# An antibody Fv against a Pop8-like domain

This site posed a problem of mixed chemistry. Its helices interspersed hydrophobic side chains with glutamines and charged residues, while its loops offered both an aspartate and a strongly basic N-terminal stretch. The target was the ribonucleases P/MRP subunit Pop8-like domain-containing protein of Serendipita vermifera MAFF 305830. All structures and binding effects described here came from computation, not experiment.

Target sequence: MPRSKTKPAHRDSLTRLRLTVTPPSKDELLLRQTIQQALEQTFGLSRAFTYFDFVVNETDSDEIVIQVATLDASYFTAALAAFSGHNTFSVKEQVDFLPED

Starting Fv: VH: EVQLVESGGGLVQPGGSLKLSCAASGFSLKYFAIHWVRQASGKGLEWVGRIDNAGDGGATAYAASMRGRLTISRDDSKNTAFLQMNSLKSDDTAMYYCVIFNQYSLSQWGQGTLVTVSS VL: DIVMTQSPLSLSVTPGEPASISCRSSQSLVDSDGITYLEWYLQKPGQSPQPLIYLASNRYSGVPDRFSGSGSGTDFTLKIIRVEAEDAGTYYCMQGLEDSDTFGQGTRLEIK

Predicted starting complex, target first:
Amino acid sequence: MPRSKTKPAHRDSLTRLRLTVTPPSKDELLLRQTIQQALEQTFGLSRAFTYFDFVVNETDSDEIVIQVATLDASYFTAALAAFSGHNTFSVKEQVDFLPED
Amino acid sequence: EVQLVESGGGLVQPGGSLKLSCAASGFSLKYFAIHWVRQASGKGLEWVGRIDNAGDGGATAYAASMRGRLTISRDDSKNTAFLQMNSLKSDDTAMYYCVIFNQYSLSQWGQGTLVTVSS
Amino acid sequence: DIVMTQSPLSLSVTPGEPASISCRSSQSLVDSDGITYLEWYLQKPGQSPQPLIYLASNRYSGVPDRFSGSGSGTDFTLKIIRVEAEDAGTYYCMQGLEDSDTFGQGTRLEIK
Repeated sequence: MPRSKTKPAHRDSLTRLRLTVTPPSKDELLLRQTIQQALEQTFGLSRAFTYFDFVVNETDSDEIVIQVATLDASYFTAALAAFSGHNTFSVKEQVDFLPED
Repeated sequence: EVQLVESGGGLVQPGGSLKLSCAASGFSLKYFAIHWVRQASGKGLEWVGRIDNAGDGGATAYAASMRGRLTISRDDSKNTAFLQMNSLKSDDTAMYYCVIFNQYSLSQWGQGTLVTVSS
Repeated sequence: DIVMTQSPLSLSVTPGEPASISCRSSQSLVDSDGITYLEWYLQKPGQSPQPLIYLASNRYSGVPDRFSGSGSGTDFTLKIIRVEAEDAGTYYCMQGLEDSDTFGQGTRLEIK
């Protein structure tokens, strides 16, 4: 599976981005493609495949949380802010951390 | 609205060839790895192979049981993936599913297309 | 290839009772990243398979909390606390560690 062999920098510092999605969506496949579209739109196709994961969000809100390598966080915030598509994203919170063992 | 539709199945003689298609709608295929999984009637699931997205180099991998008889390809501009099968044998008779890998799971499955290899 | 062995191959359960399905891999499914690449799938009669559990213990979106996955290394278990009629079908474990994925042979769950 490509997921295990291509995961970058998973032991490095991570950043969680809490995002508001407008219009709201809980469809993880469509959300994933939309975030990848945003990266491609701003930085080109190769950047569309930059690592990120969804983090479980236990609230009923229309917010989502993604986890990225801290070194890549600026690509995501810039791409999502600039995105011209059906969904729009607003960064509500950004928290850096080291992964637990 | 997310859909995967396989087509191209049918009856073929041993030694023959078929090309299966997987058409995606409601999402863009280019961001995802695409897997093929088969199931003979009344039997279990068998992974056949995959093609990665362009970000992972578009690499392919195949089950050893298929012995170089397969080619998986994709045309992201047409939102379609393909499974070319050659030198078909009777034990290749199965339902063939096209499947999306969402990073953690084989999450979206098509309804399958039936391949029957019989004289 | 990693061999995945399920037991039992068939199980008949009264509604409301628990069910437990074992899966054993021929080698550890824990990668160098500390992650366990074990998945569970359900195929209901006449349907395409659907995901249940990923990374050994995480429920896929929309999966009821009566389903739980556990285990690490080579021994894994899927549990259903209180089986319901809609749980009927065939359950498959799958390893996602190697280039070449492999499924267990399946466990048919029937509801009495």

The prefixes H: and L: mark the binder's heavy and light chains, and unprefixed residues belong to the target. Numbering is sequential along each chain, with no antibody scheme applied.

## CDR-H3 and the helix-facing CDR-H1

The first design, H:Leu106Phe in CDR-H3, was predicted to boost binding. The leucine had rested against Met1, whereas the phenylalanine made no lasting target contact. The binder settled differently, bringing H:Ala54 onto Phe49 and H:Gln103 onto Asp53 while H:Gln108 left Leu29, so the benefit was probably indirect. This became the best design so far.

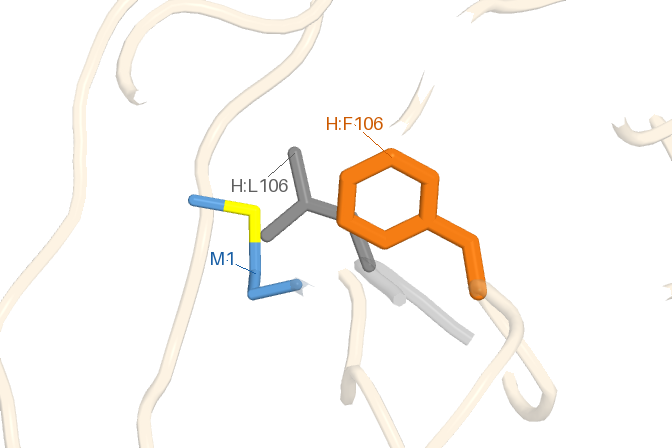
H:Leu106Phe beside Met1, with the old side chain gray, the new one orange and target residues blue. Each close-up shows one of several predicted models, with close polar atoms joined by dashes; a bond that most other predictions lack is treated as absent in the text.

H:Gln103His was predicted to diminish binding sharply. The glutamine had hydrogen-bonded to Arg32 and the Phe54 backbone while lying against Asp53 and Phe54. Histidine traded all this for contact with Glu28, and H:Ala54 lost Phe49. A flexible amide can donate and accept hydrogen bonds with a geometry that the ring apparently could not match, and the glutamine stayed.

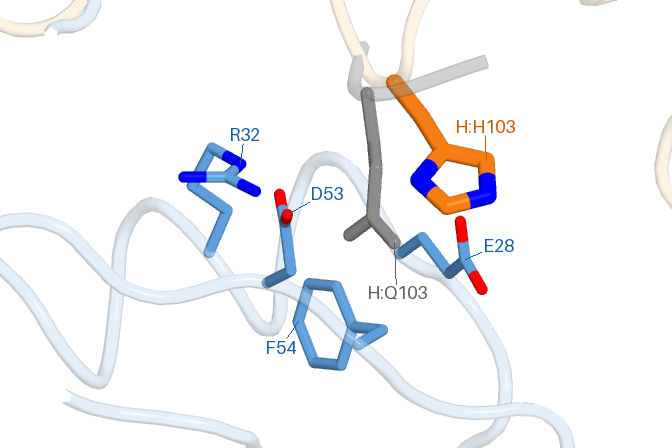
H:Gln103His with Glu28, Arg32, Asp53 and Phe54.

In CDR-H1, H:Ser28Asn was predicted to be neutral. Both residues bonded to Gln33 through their backbone, which plausibly explained the tolerance. Contacts of H:Tyr31 with Ala48 and H:Ala54 with Phe49 disappeared at no evident cost. The replacement was not kept.

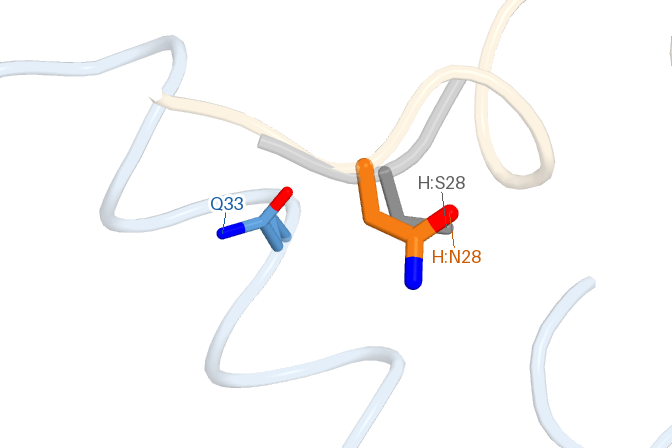
H:Ser28Asn next to Gln33.

Together, H:Asp52Asn, H:Gln103His and H:Ser105Tyr were predicted to be deleterious. Position 52, in CDR-H2, held no persistent contact either way. The tyrosine added a hydrogen bond to Glu28, but the histidine abandoned the glutamine's partners for Ser4, and H:Asn102 lost its bond to Arg32 as the binder moved. Disruption around Arg32 may have outweighed the new bond, and the set was dropped.

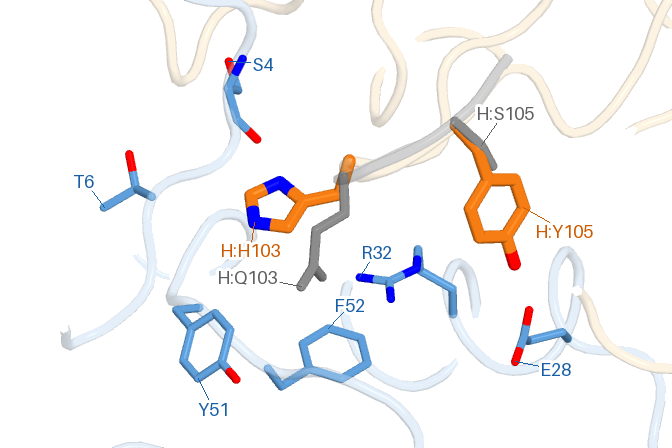
H:Gln103His and H:Ser105Tyr near Ser4, Glu28 and Arg32, with the old binder laid onto the new pose.

The combination of H:Ser28Ile, H:Asn102Tyr and H:Tyr104His was predicted to be beneficial. Isoleucine kept the backbone bond to Gln33 and added side-chain contact. At 102, hydrogen bonds to Arg32 and the Glu28 backbone gave way to a ring lying across Glu28, Leu29 and Arg32, whose aliphatic portions could suit an aromatic partner. At 104, a tyrosine that by then only grazed the target became a histidine hydrogen-bonded to Asp53. H:Tyr31 also gained a backbone bond to Gln36. No single replacement could be credited, and all three were carried forward as the best design so far.

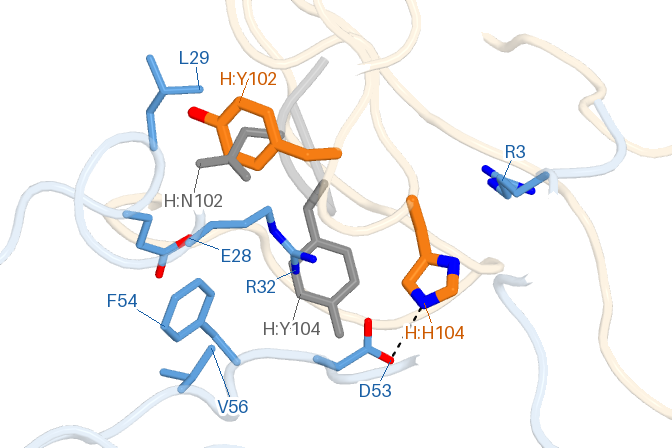
H:Asn102Tyr and H:Tyr104His with Glu28, Leu29, Arg32 and Asp53.

Predicted binding diminished with H:His104Phe. The phenyl ring touched Ser4 and Asp53 but had no donor for the carboxylate. Neighboring H:Gln103 also lost its bond to Arg32 and its contact with Asp53, suggesting that the histidine helped to position it. Histidine was retained.

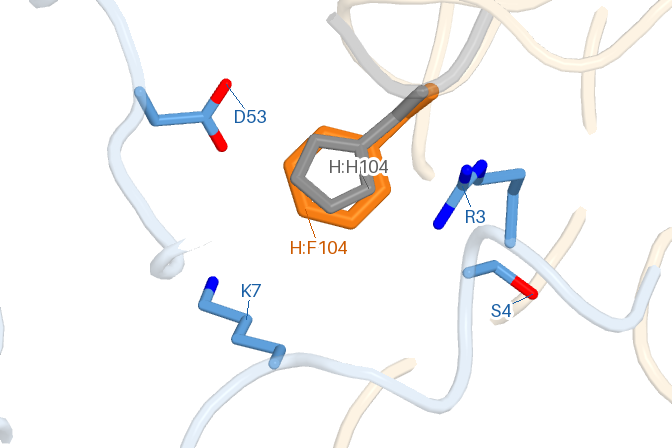
H:His104Phe among Arg3, Ser4, Lys7 and Asp53.

A design with H:Asp52Gly, H:Gln103Phe and H:His104Tyr was predicted to be deleterious. Glycine gave up only a faint contact with Ser4. The phenylalanine turned to Glu28 and the tyrosine to Arg3, removing the hydrogen bonds to Arg32, Asp53 and Phe54. New contacts elsewhere, including H:Ile28 with Gln37, evidently did not compensate, and nothing was kept.

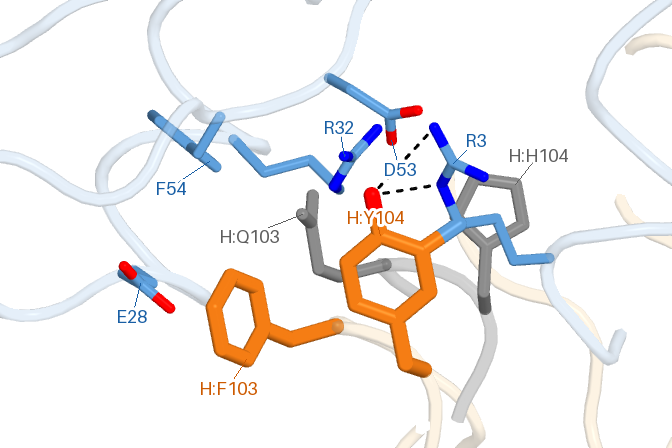
H:Gln103Phe and H:His104Tyr with Arg3, Glu28, Arg32, Asp53 and Phe54.

H:Ile28Asn left predicted binding essentially unchanged. The side-chain contact with Gln33 went, but the backbone bond remained. Isoleucine stayed, although this result suggested that the earlier combined gain owed more to position 102, 104 or both.

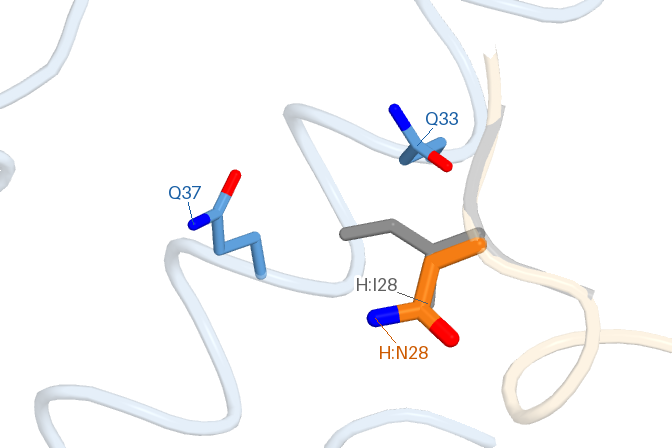
H:Ile28Asn beside Gln33 and Gln37.

## The light chain and the heavy-chain loops

Combining H:Gln103Ile, H:His104Tyr and L:Asp33Asn was predicted to be strongly deleterious. Isoleucine still touched Arg32 and tyrosine touched Asp53, but neither formed a hydrogen bond. In CDR-L1, asparagine stayed against Lys7 and exchanged the salt bridge for a bond to the His10 backbone. The lost polar pairing in CDR-H3 was a plausible cause, though it was not isolated. The design was discarded.

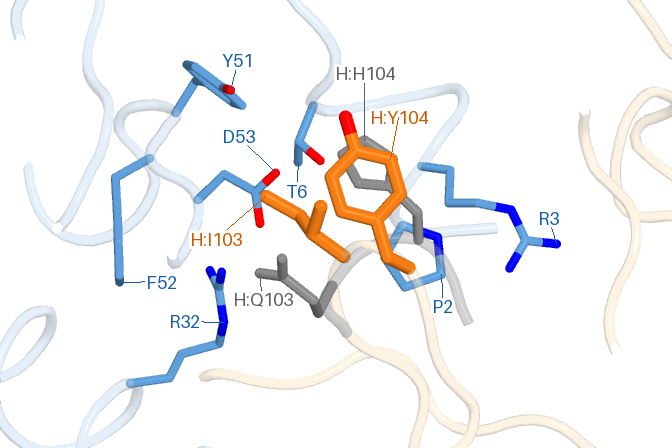
H:Gln103Ile and H:His104Tyr near Arg32, Phe52 and Asp53.

H:Tyr31Asp, L:Tyr37Arg and L:Gly96Tyr were together predicted to diminish binding severely. The complex could not be placed reliably, so only the former contacts offered clues. H:Tyr31 had spanned Gln33, Gln36, Gln37, Ala48 and Phe49 and hydrogen-bonded to Glu40, while L:Tyr37 had bonded to Lys7. Both replacements risked putting like charges together, and a tyrosine at 96 in CDR-L3 may have crowded the N-terminus that glycine had just brushed. None was adopted.

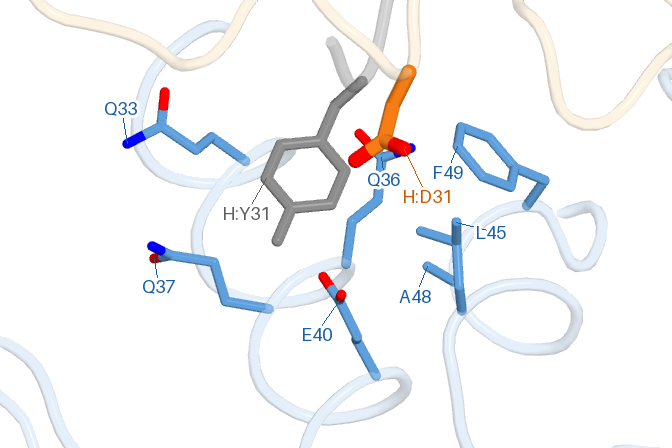
H:Tyr31Asp laid onto the earlier design's pose, near Gln33, Gln36, Gln37, Glu40 and Phe49.

With H:Phe101Met, H:Gln103Arg and H:Phe106His, predicted binding fell. The binder shifted, position 101 exchanged Arg3 for Met1, and the new histidine reached Leu29. Arginine formed a salt bridge with Asp53 but sat close to the likewise positive Lys7 and lacked the glutamine's hydrogen bonds. H:His104 lost its bond to Asp53, and H:Tyr102 left Leu29. The new charge pair seemed a poor exchange, and the set was not kept.

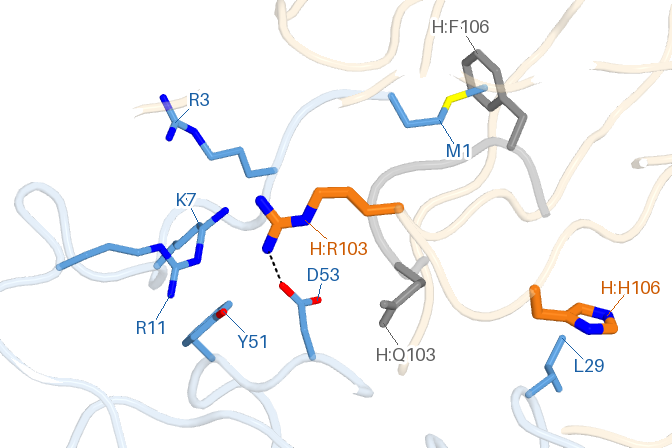
H:Gln103Arg and H:Phe106His with Met1, Lys7, Leu29 and Asp53.

The light-chain replacements L:Asp33His, L:Tyr37Leu and L:Asp101Tyr were predicted to be deleterious. The salt bridge from 33 and the hydrogen bond from 37, both to Lys7, vanished. In return, the new tyrosine met Pro2 and L:Ile35 met Lys7. The lysine probably preferred polar partners to these nonpolar contacts, and the best design so far stood.

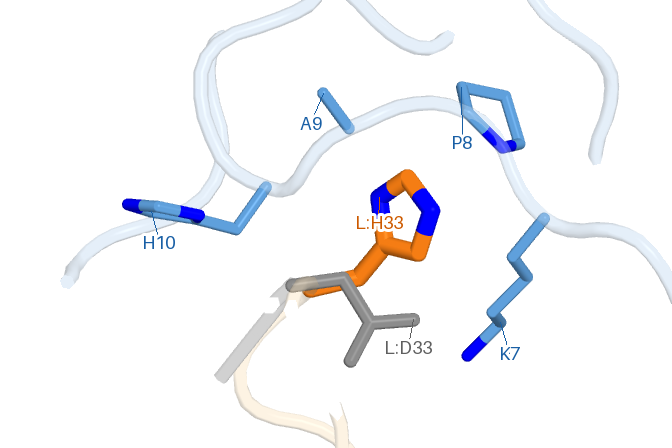
L:Asp33His beside Lys7, Pro8, Ala9 and His10.

A large loss of binding was predicted for H:Tyr31Thr with H:Arg50Tyr and H:Asp52Asn. No dependable arrangement of the complex emerged. Positions 50 and 52 had only skimmed Met1 and Ser4, so suspicion fell on threonine, which was too short to cover the tyrosine's helical patch. The CDR-H2 replacements could still have contributed, and all were dropped.

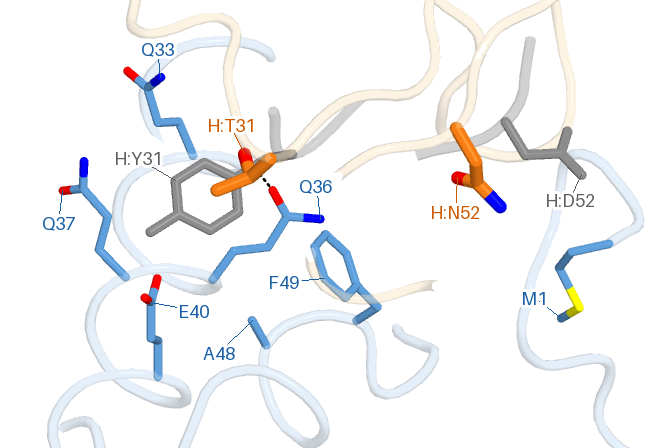
H:Tyr31Thr and H:Asp52Asn with Met1, Gln33, Gln36, Glu40 and Phe49.

H:Asn53Tyr, H:His104Glu and L:Gly96Pro were predicted to be highly deleterious as a group. The binding geometry was too uncertain to read. Glutamate would have faced Asp53 with a like charge, tyrosine added bulk where asparagine had met Phe49, and proline could have strained CDR-L3. Any of these might have been responsible, and none was kept.

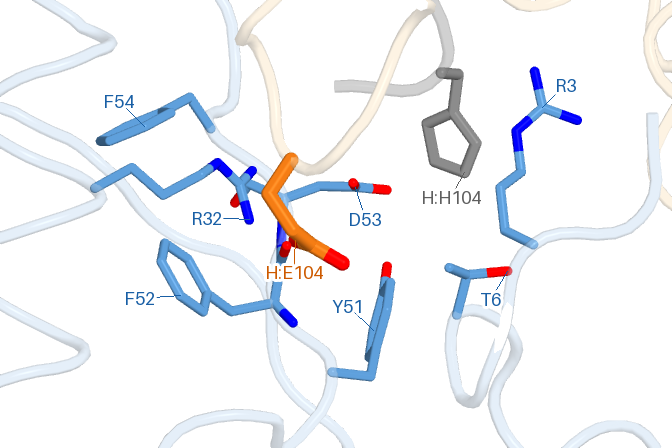
H:His104Glu laid onto the earlier design's pose, near Arg32, Asp53 and Phe54.

On its own, L:Asp33Ser was predicted to be neutral. Serine gave up the salt bridge and contact with Lys7 and merely brushed His10. That bridge therefore seemed dispensable, perhaps because L:Asp31 and L:Tyr37 also served the lysine. The aspartate remained.

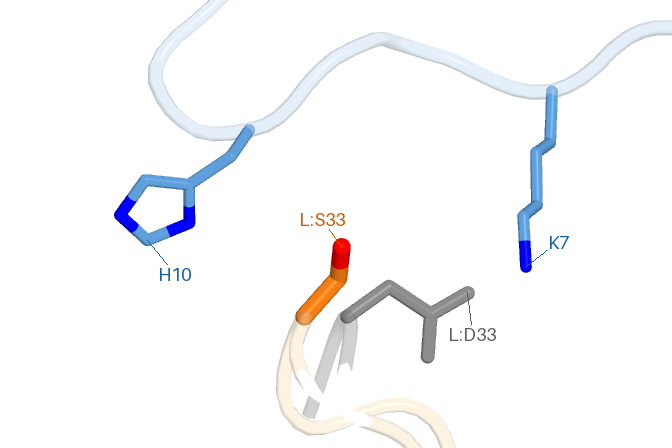
L:Asp33Ser with Lys7 and His10.

## The interface as a whole

The best design overall carried H:Ser28Ile, H:Asn102Tyr, H:Tyr104His and H:Leu106Phe. It was predicted to bind far better than the starting Fv, with moderate confidence in the modelled interface.

Final Fv: VH: EVQLVESGGGLVQPGGSLKLSCAASGFILKYFAIHWVRQASGKGLEWVGRIDNAGDGGATAYAASMRGRLTISRDDSKNTAFLQMNSLKSDDTAMYYCVIFYQHSFSQWGQGTLVTVSS VL: DIVMTQSPLSLSVTPGEPASISCRSSQSLVDSDGITYLEWYLQKPGQSPQPLIYLASNRYSGVPDRFSGSGSGTDFTLKIIRVEAEDAGTYYCMQGLEDSDTFGQGTRLEIK

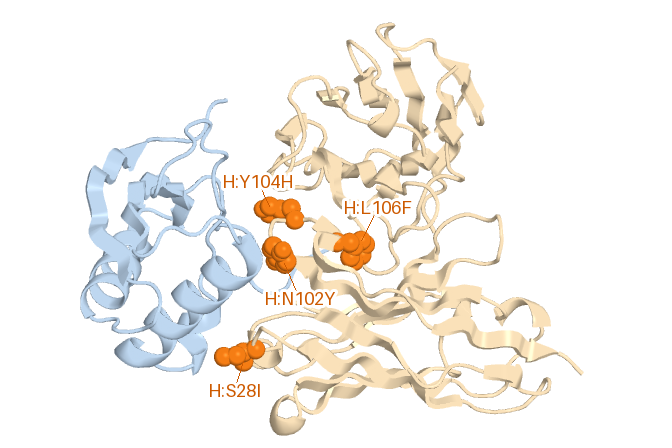
The final complex, with the target pale blue, the binder pale orange and side chains that differ from the start as orange spheres.

The predictions favored aromatic cover on the helices, with H:Tyr31 reaching from Gln33 to Phe49 and bonding to Glu40, and H:Phe32 and H:Tyr102 lying over Leu29 and Arg32. Neither tyrosine was tested alone. The clearest preferences were for glutamine at H:103, linking Arg32 to the Phe54 backbone, and histidine at H:104, bonding to Asp53. Phenylalanine was preferred to leucine at H:106, apparently indirectly. Acidic and hydroxyl-bearing light-chain residues complemented Arg3 and Lys7, although L:33 accepted serine, and H:28 tolerated varied side chains.

The predictions argued against replacing H:Gln103 or removing the hydrogen-bond donor at H:104. Less certainly, because the evidence came from combined replacements, they disfavored shrinking H:Tyr31, stripping Lys7 of several polar partners at once, and placing like charges near Glu40, Asp53 or Lys7.